The target was a DUF3768 domain-containing protein from Rhodobacterales, possibly just one domain of it.

Target sequence: MTVNALSEPVKLTATMSPLQKNRTLNDHFRKTAKGGIVSISWGIHMLGRAEADTIMKKLGGAEGDSSCDAGSEHDSGEITVNSRRIYWEINYYNKAFDDMSLDSTNPDQTTRFMTLLLDSEL

Starting minibinder: MRIKRVPLSELDEERVLELLERGDVEGLARIAKVPVPENYRVSVRRLKSEESPEKPENILFAVSPNGSEIVFFIYEDEDGNEWLVVIIKE

Backbone model:
Amino acid sequence: MTVNALSEPVKLTATMSPLQKNRTLNDHFRKTAKGGIVSISWGIHMLGRAEADTIMKKLGGAEGDSSCDAGSEHDSGEITVNSRRIYWEINYYNKAFDDMSLDSTNPDQTTRFMTLLLDSEL
Amino acid sequence: MRIKRVPLSELDEERVLELLERGDVEGLARIAKVPVPENYRVSVRRLKSEESPEKPENILFAVSPNGSEIVFFIYEDEDGNEWLVVIIKE
Repeated sequence: MTVNALSEPVKLTATMSPLQKNRTLNDHFRKTAKGGIVSISWGIHMLGRAEADTIMKKLGGAEGDSSCDAGSEHDSGEITVNSRRIYWEINYYNKAFDDMSLDSTNPDQTTRFMTLLLDSEL
Repeated sequence: MRIKRVPLSELDEERVLELLERGDVEGLARIAKVPVPENYRVSVRRLKSEESPEKPENILFAVSPNGSEIVFFIYEDEDGNEWLVVIIKE
């Protein structure tokens, strides 16, 4: 259990650009799996719970960090785990989940939805 | 991309949960009154909430060879209302 991650809310400041705010929120979500929904593909699911957990751990660690393009809002990337290429992306929906979020930089208005796929499933 | 949500209170919740557990895309699509892509493959994940570990969150993901997708899951909003949510990508 990652109690420290739950007790350490994301800090956004007034000086951050919208890109910096989204990046901070996306990084936090990718690392904690909190504040949003995570969906994995059939191929990842069929690998079993232990392998899926390993993929999520690597995604939240240094491999996930390195998969993000410099200068991007870190909303997508690709990692390799046990010789499997895993594509990931984050999409922004509103809290009612009836449309896209009108302001992804505002976590009070946004539900993040992360999807993981094997490259063979692209 | 289109998103549809149906109040779970208007549905047979036990039935919806059973369909999610079984990966029954056609059953869920019928309940939500949405079309099903042809020749789809099913993807399923169980997500466990740290706050409710005995109440798994199932996400059912159907993808066709032409790239069409449909996703089903149960979502609880900030007021505690539960919805069957459908995300449709074409």

Nothing here was measured: the structures were predicted, and every verdict on binding was computed from them.

With R5M, the binder was predicted to rank far below the starting design, which remained the reference. Arg5, on the binder's first strand, had hydrogen-bonded to the backbone of target Ala96 and lain against Ala96 and Asp98. The variant could not be placed reliably on the target. Methionine lacks arginine's charge and hydrogen-bond donors, so a polar anchor was probably lost.

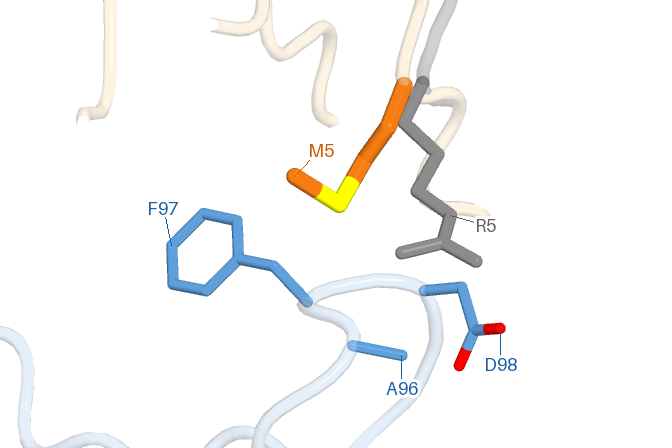
R5M beside target Ala96, Phe97 and Asp98, with the old side chain gray, the new one orange and target residues blue. Here and below, any dashes link polar atoms that lie close in one sampled model; only those that persist from model to model count as bonds in the text.

When K48L, S49N and Y75F were made together, predicted binding improved, and this variant became the reference. Binder loop position 48, previously without a stable contact, now paired backbones with target Val38 and set its leucine against Val38, Ile40 and Met56, a natural hydrophobic match. Binder Asn49 made no lasting contact. On the fourth strand, Phe75 kept the tyrosine's packing against target Ile37 and Phe97 but gave up hydrogen bonds to Thr111 and the Lys95 backbone. The leucine was a plausible contributor, though no mutation was tested alone.

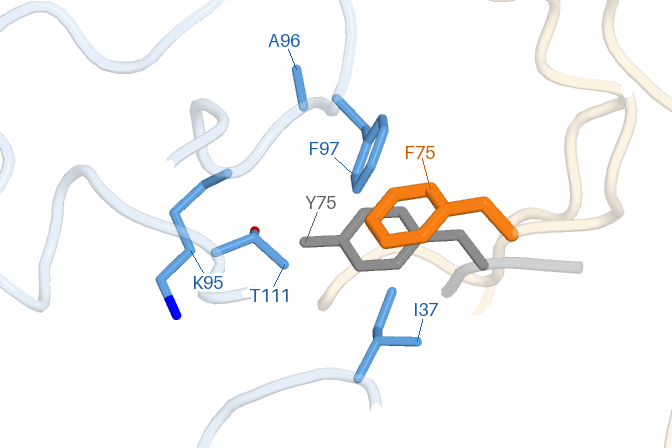
Y75F with target Ile37, Lys95, Ala96, Phe97 and Thr111.

For I87Y, the model expected binding to fall sharply. Ile87, on the binder's fifth strand, had rested against target Tyr93 and Phe97, and the variant had no trustworthy placement. A long, hydroxyl-tipped ring may not have fitted where the compact isoleucine sat.

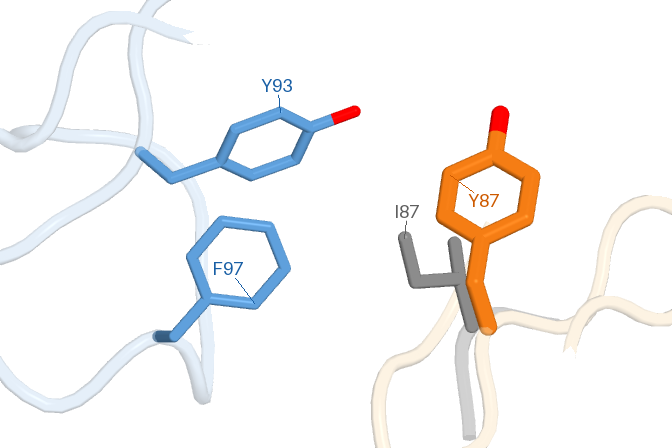
I87Y beside target Tyr93 and Phe97.

With R45F, the binder ranked above the reference in the prediction, and the mutation was kept. Arg45, on the binder's second strand, had touched target Ser41 and Leu117. Phenylalanine retained both and added Ser39, Ile40 and Thr115, suggesting that a flat, nonpolar ring covered these target strands better than a flexible, charged chain.

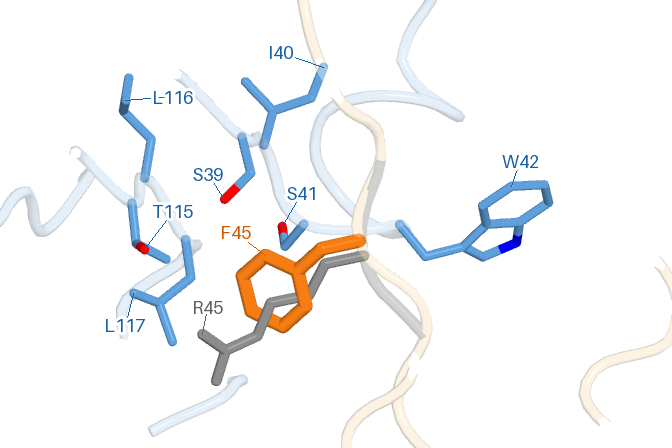
R45F with target residues Ser39 to Trp42 and Thr115 to Leu117.

When L48F and I87A were combined, the binder was predicted to bind far worse. Binder Phe48 preserved the leucine's contacts and reached further, to target Arg49, Ala52 and Asp53, but Ala87 no longer touched target Tyr93 or Phe97. Binder Ile3, Phe45 and Ile59 also lost contact with target Phe97, Ser39 and Phe113, respectively. Either the larger ring or the gap left by alanine could have unsettled the interface.

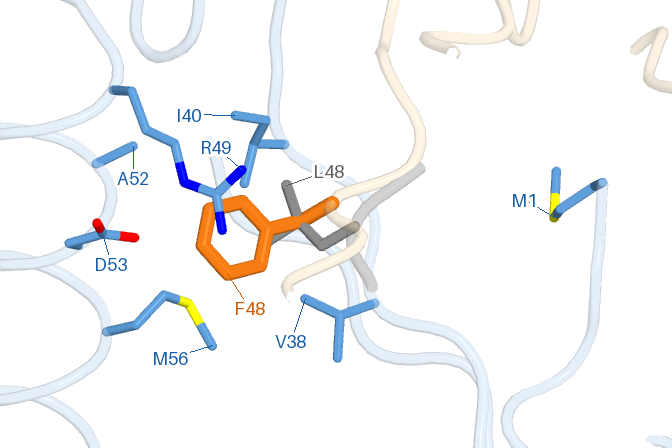
L48F with target Met1, Val38, Ile40, Arg49, Ala52, Asp53 and Met56.

For I3V, F73Y and V85A together, computed binding dropped steeply, and no dependable complex emerged. All the original side chains had touched target Phe97, with binder Ile3 also meeting Tyr93, Asp98 and Asp99, and binder Phe73 meeting Phe113. Trimming aliphatic groups while adding a hydroxyl probably spoiled this hydrophobic cluster, though the individual effects could not be separated.

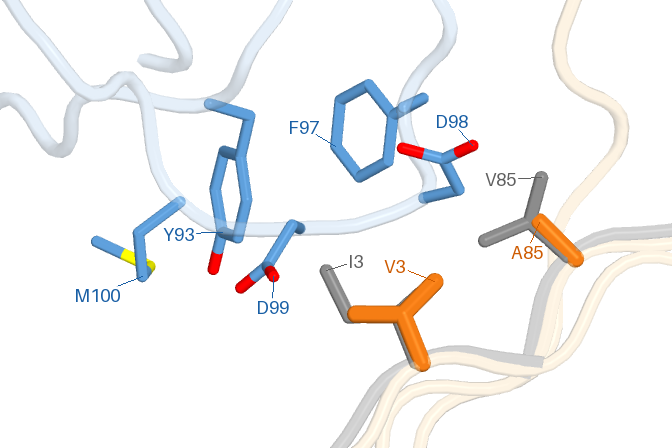
I3V and V85A laid onto the earlier design's pose, beside target Tyr93, Phe97, Asp98, Asp99 and Met100.

With R46Q, the binder's predicted rank fell below the reference. Like the arginine, glutamine on the second strand paired backbones with target Ile40 and lay against Trp42 and His45, so the contacts did not explain the loss. Arginine's cation may simply have suited the tryptophan ring better.

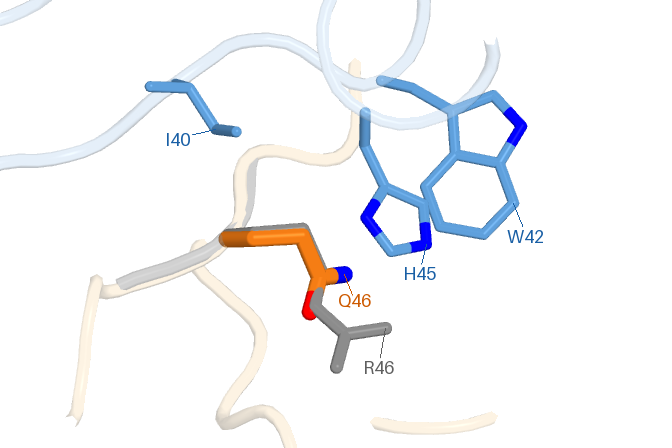
R46Q beside target Ile40, Trp42 and His45.

When F45I, F73V and I87K were introduced, the binder was expected to bind much more weakly, and its position became uncertain. The variant removed the ring spanning target Ser39 to Ser41, Thr115 and Leu117, removed another against target Phe97 and Phe113, and put a charge where isoleucine had met target Tyr93 and Phe97. Any of these could have been costly.

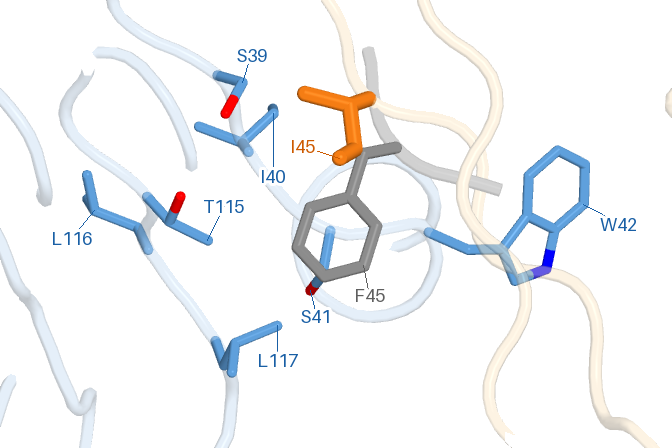
F45I with target residues Ser39 to Trp42 and Thr115 to Leu117.

For L17R with S52D, the model expected binding to rise, and both were carried forward. Neither binder position, 17 in the first helix or 52 in a loop, touched the target consistently before or after. The contacts offered no explanation for the gain.

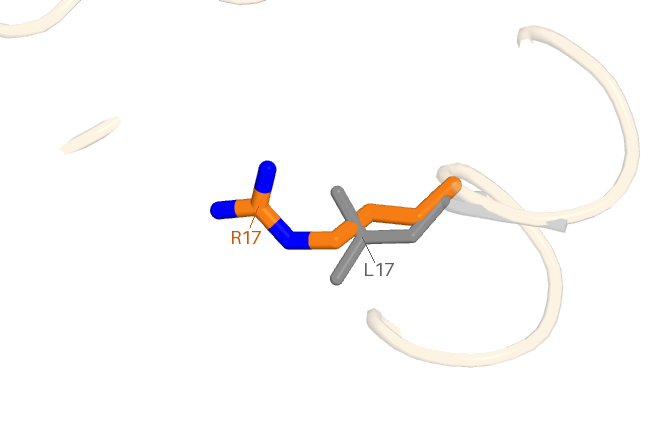
L17R, with no target residue close enough to be drawn.

With S43R, the binder was predicted to rank below the reference. Ser43, on the binder's second strand, had made no persistent contact, whereas arginine hydrogen-bonded to the backbone of target Glu121. That bond may not have repaid the cost of immobilizing a long side chain.

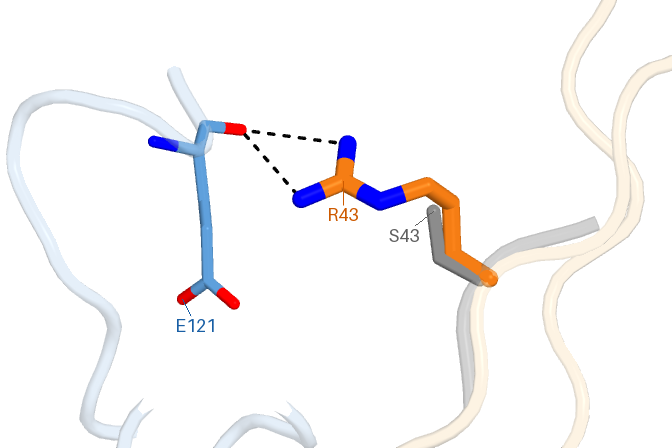
S43R beside target Glu121.

When I3V and F45H were paired, predicted binding weakened. Binder Val3 kept all the isoleucine's partners. Binder His45 hydrogen-bonded to target Ser39 and still touched Ile40 and Ser41, but lost Thr115 and Leu117, while binder Glu78 left target Lys95. The smaller, more polar ring seemed the likelier cause, although the valine could have contributed.

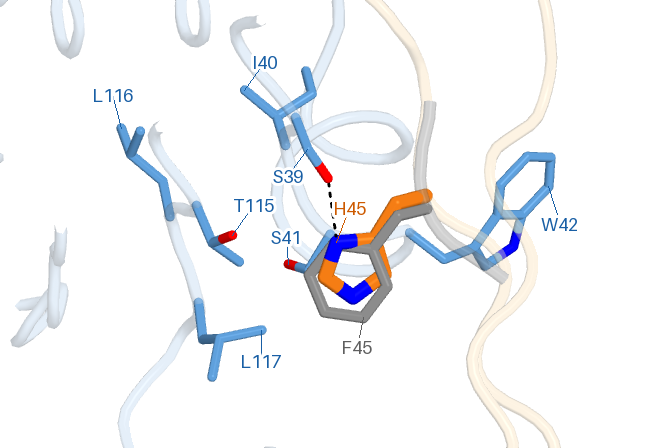
F45H with target residues Ser39 to Trp42 and Thr115 to Leu117.

For I59F, the model expected a large fall in binding. On the binder's third strand, phenylalanine kept the isoleucine's contact with target Phe113 and added Ser39, which binder Leu47 now also met. However, binder Ile3, Arg46 and Glu78 parted from target Phe97, Trp42 and Lys95, respectively. Such scattered losses suggested that the extra bulk had shifted the binder.

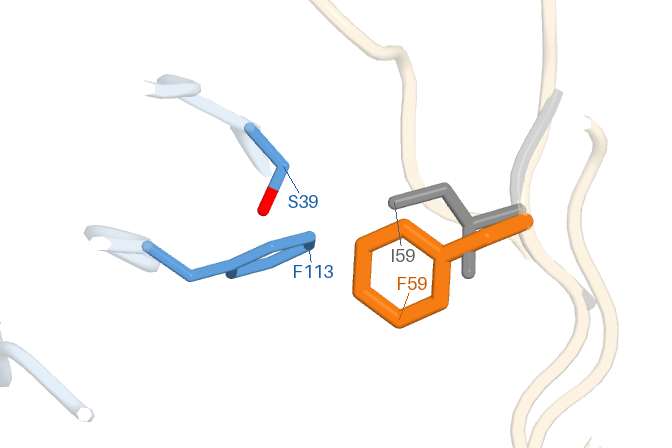
I59F beside target Ser39 and Phe113.

With L47I and V71T, the binder was predicted to outrank the reference, and so replaced it. Leu47, on the binder's second strand, had only grazed target Ile37, Val38 and Ser39, whereas isoleucine settled against Ile37. Binder position 71 had no regular target partner either way. Both new residues are beta-branched and suit strands, but the snugger fit at 47 was the only visible gain, and it was not isolated.

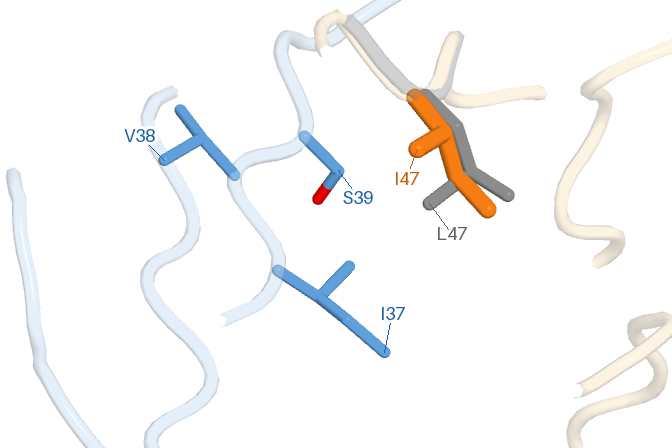
L47I beside target Ile37, Val38 and Ser39.

When R5M, V44R and R46H were made together, modelled binding was far worse. Binder Met5 touched target Phe97 and Asp98 but lost Ala96, including the hydrogen bond. Binder Arg44 retained the valine's backbone pairing and packing with target Trp42. Binder His46 stayed paired with target Ile40 but no longer lay against Trp42 or His45. Both lost arginines probably mattered, since replacing either alone had already hurt the prediction.

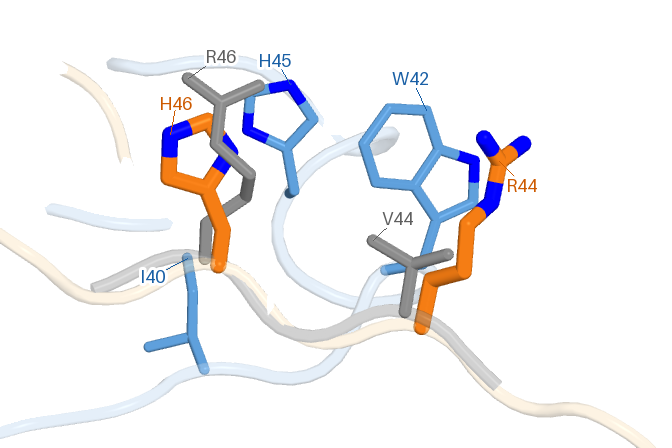
R46H and V44R beside target Ile40, Trp42 and His45.

For E57Q, the model expected binding to rise, and the variant became the reference. Position 57, on the binder's third strand, had no stable target contact as either residue. Elsewhere, binder Met1 gained target Tyr93, binder Phe45 regained target Ser39, and binder Asn49 hydrogen-bonded to the backbone of target Ala33, while binder Leu48 lost its packing against target Val38. Any benefit of removing the charge therefore appeared indirect.

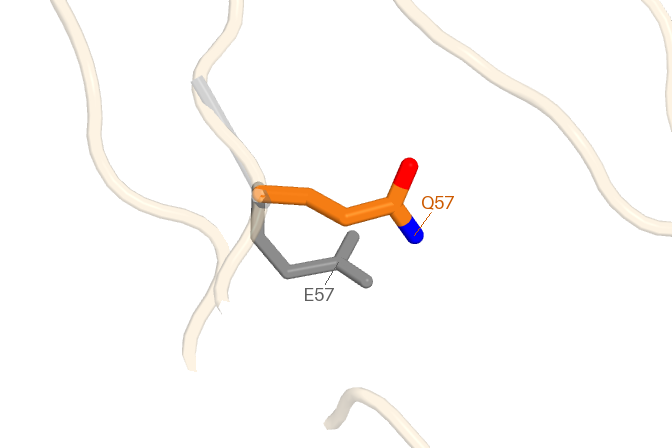
E57Q, with no target residue close enough to be drawn.

With F73V, the binder slipped below the reference in the prediction. The ring on its fourth strand had bridged target Ile37, Phe97 and Phe113, but valine reached only Phe97, presumably leaving a gap. Binder Met1 and Phe75 also lost target Tyr93 and Ala96, respectively, although binder Leu48 recovered target Val38.

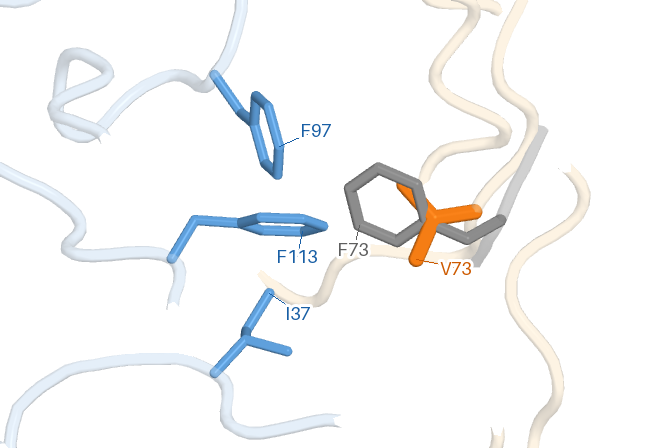
F73V beside target Ile37, Phe97 and Phe113.

When M1L and F75S were combined, the binder was predicted to bind far worse. At its N terminus, leucine kept target Met100 but lost Tyr93. Binder Ser75 held only target Phe97, giving up Ile37 and Ala96. Binder Ile3 and Ile87 also left target Phe97, and binder Phe73 left target Ile37, though binder Leu48 again met target Val38. Losing the ring probably loosened the hydrophobic cluster, but M1L may have shared the blame.

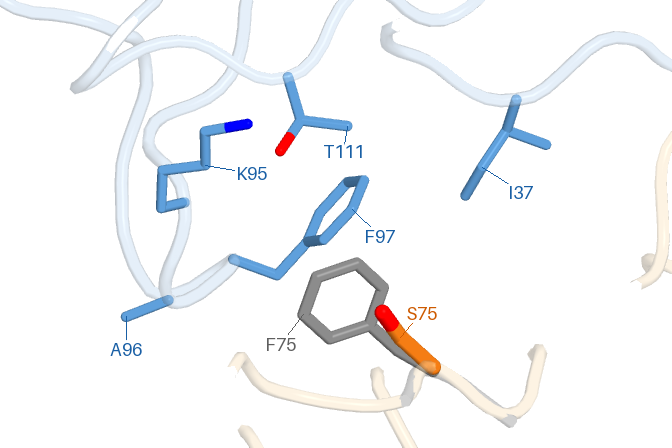
F75S with target Ile37, Lys95, Ala96, Phe97 and Thr111.

The best design was thus the E57Q variant, which also carried L17R, R45F, L47I, K48L, S49N, S52D, V71T and Y75F. Its interface was confidently modelled, and it was predicted to bind far better than the start.

Final sequence: MRIKRVPLSELDEERVRELLERGDVEGLARIAKVPVPENYRVSVFRILNEEDPEKPQNILFAVSPNGSEITFFIFEDEDGNEWLVVIIKE

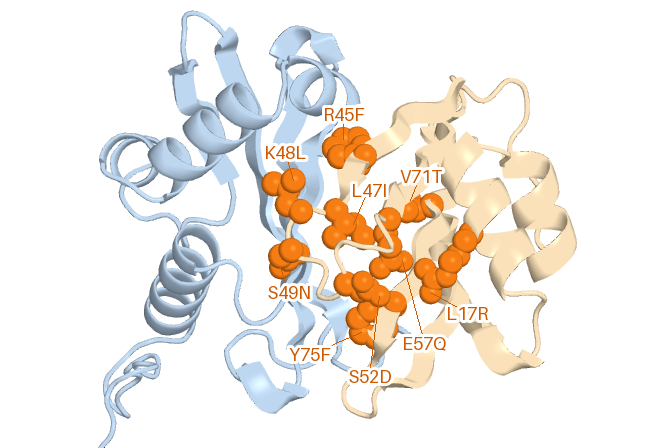
The final complex, with the target pale blue, the binder pale orange and side chains that differ from the start as orange spheres.

The predictions favored a binder that paired backbones with the target strand and covered the adjacent hydrophobic surface. Binder residues 44, 46 and 48 paired with target Trp42, Ile40 and Val38, and binder Asn49 added hydrogen bonds to the backbone of target Ala33, Gly36 and Val38. Along this stretch, the preferred binder side chains were phenylalanine at 45, over target Thr115 and Leu117, and arginine at 46, against target Trp42 and His45. Aliphatic residues at 47 and 48 met target Ile37, Ile40 and Met56.

Around target Tyr93, Phe97 and Phe113, the predictions favored close nonpolar packing: binder phenylalanines at 73 and 75, supported by Phe61, and compact aliphatic residues at 3, 59, 85 and 87. At the rim, binder Arg5 tied down the backbone of target Ala96. The changes to avoid, by these predictions, were aromatic bulk at binder positions 59 and 87, replacement of Arg5 or Arg46, arginine at 43 and shrinking Phe73. Smaller or more polar residues at 45 and 75 also looked unfavorable, though they were tried only in combination. An added contact or hydrogen bond was no guarantee of better predicted binding, especially when existing packing was lost.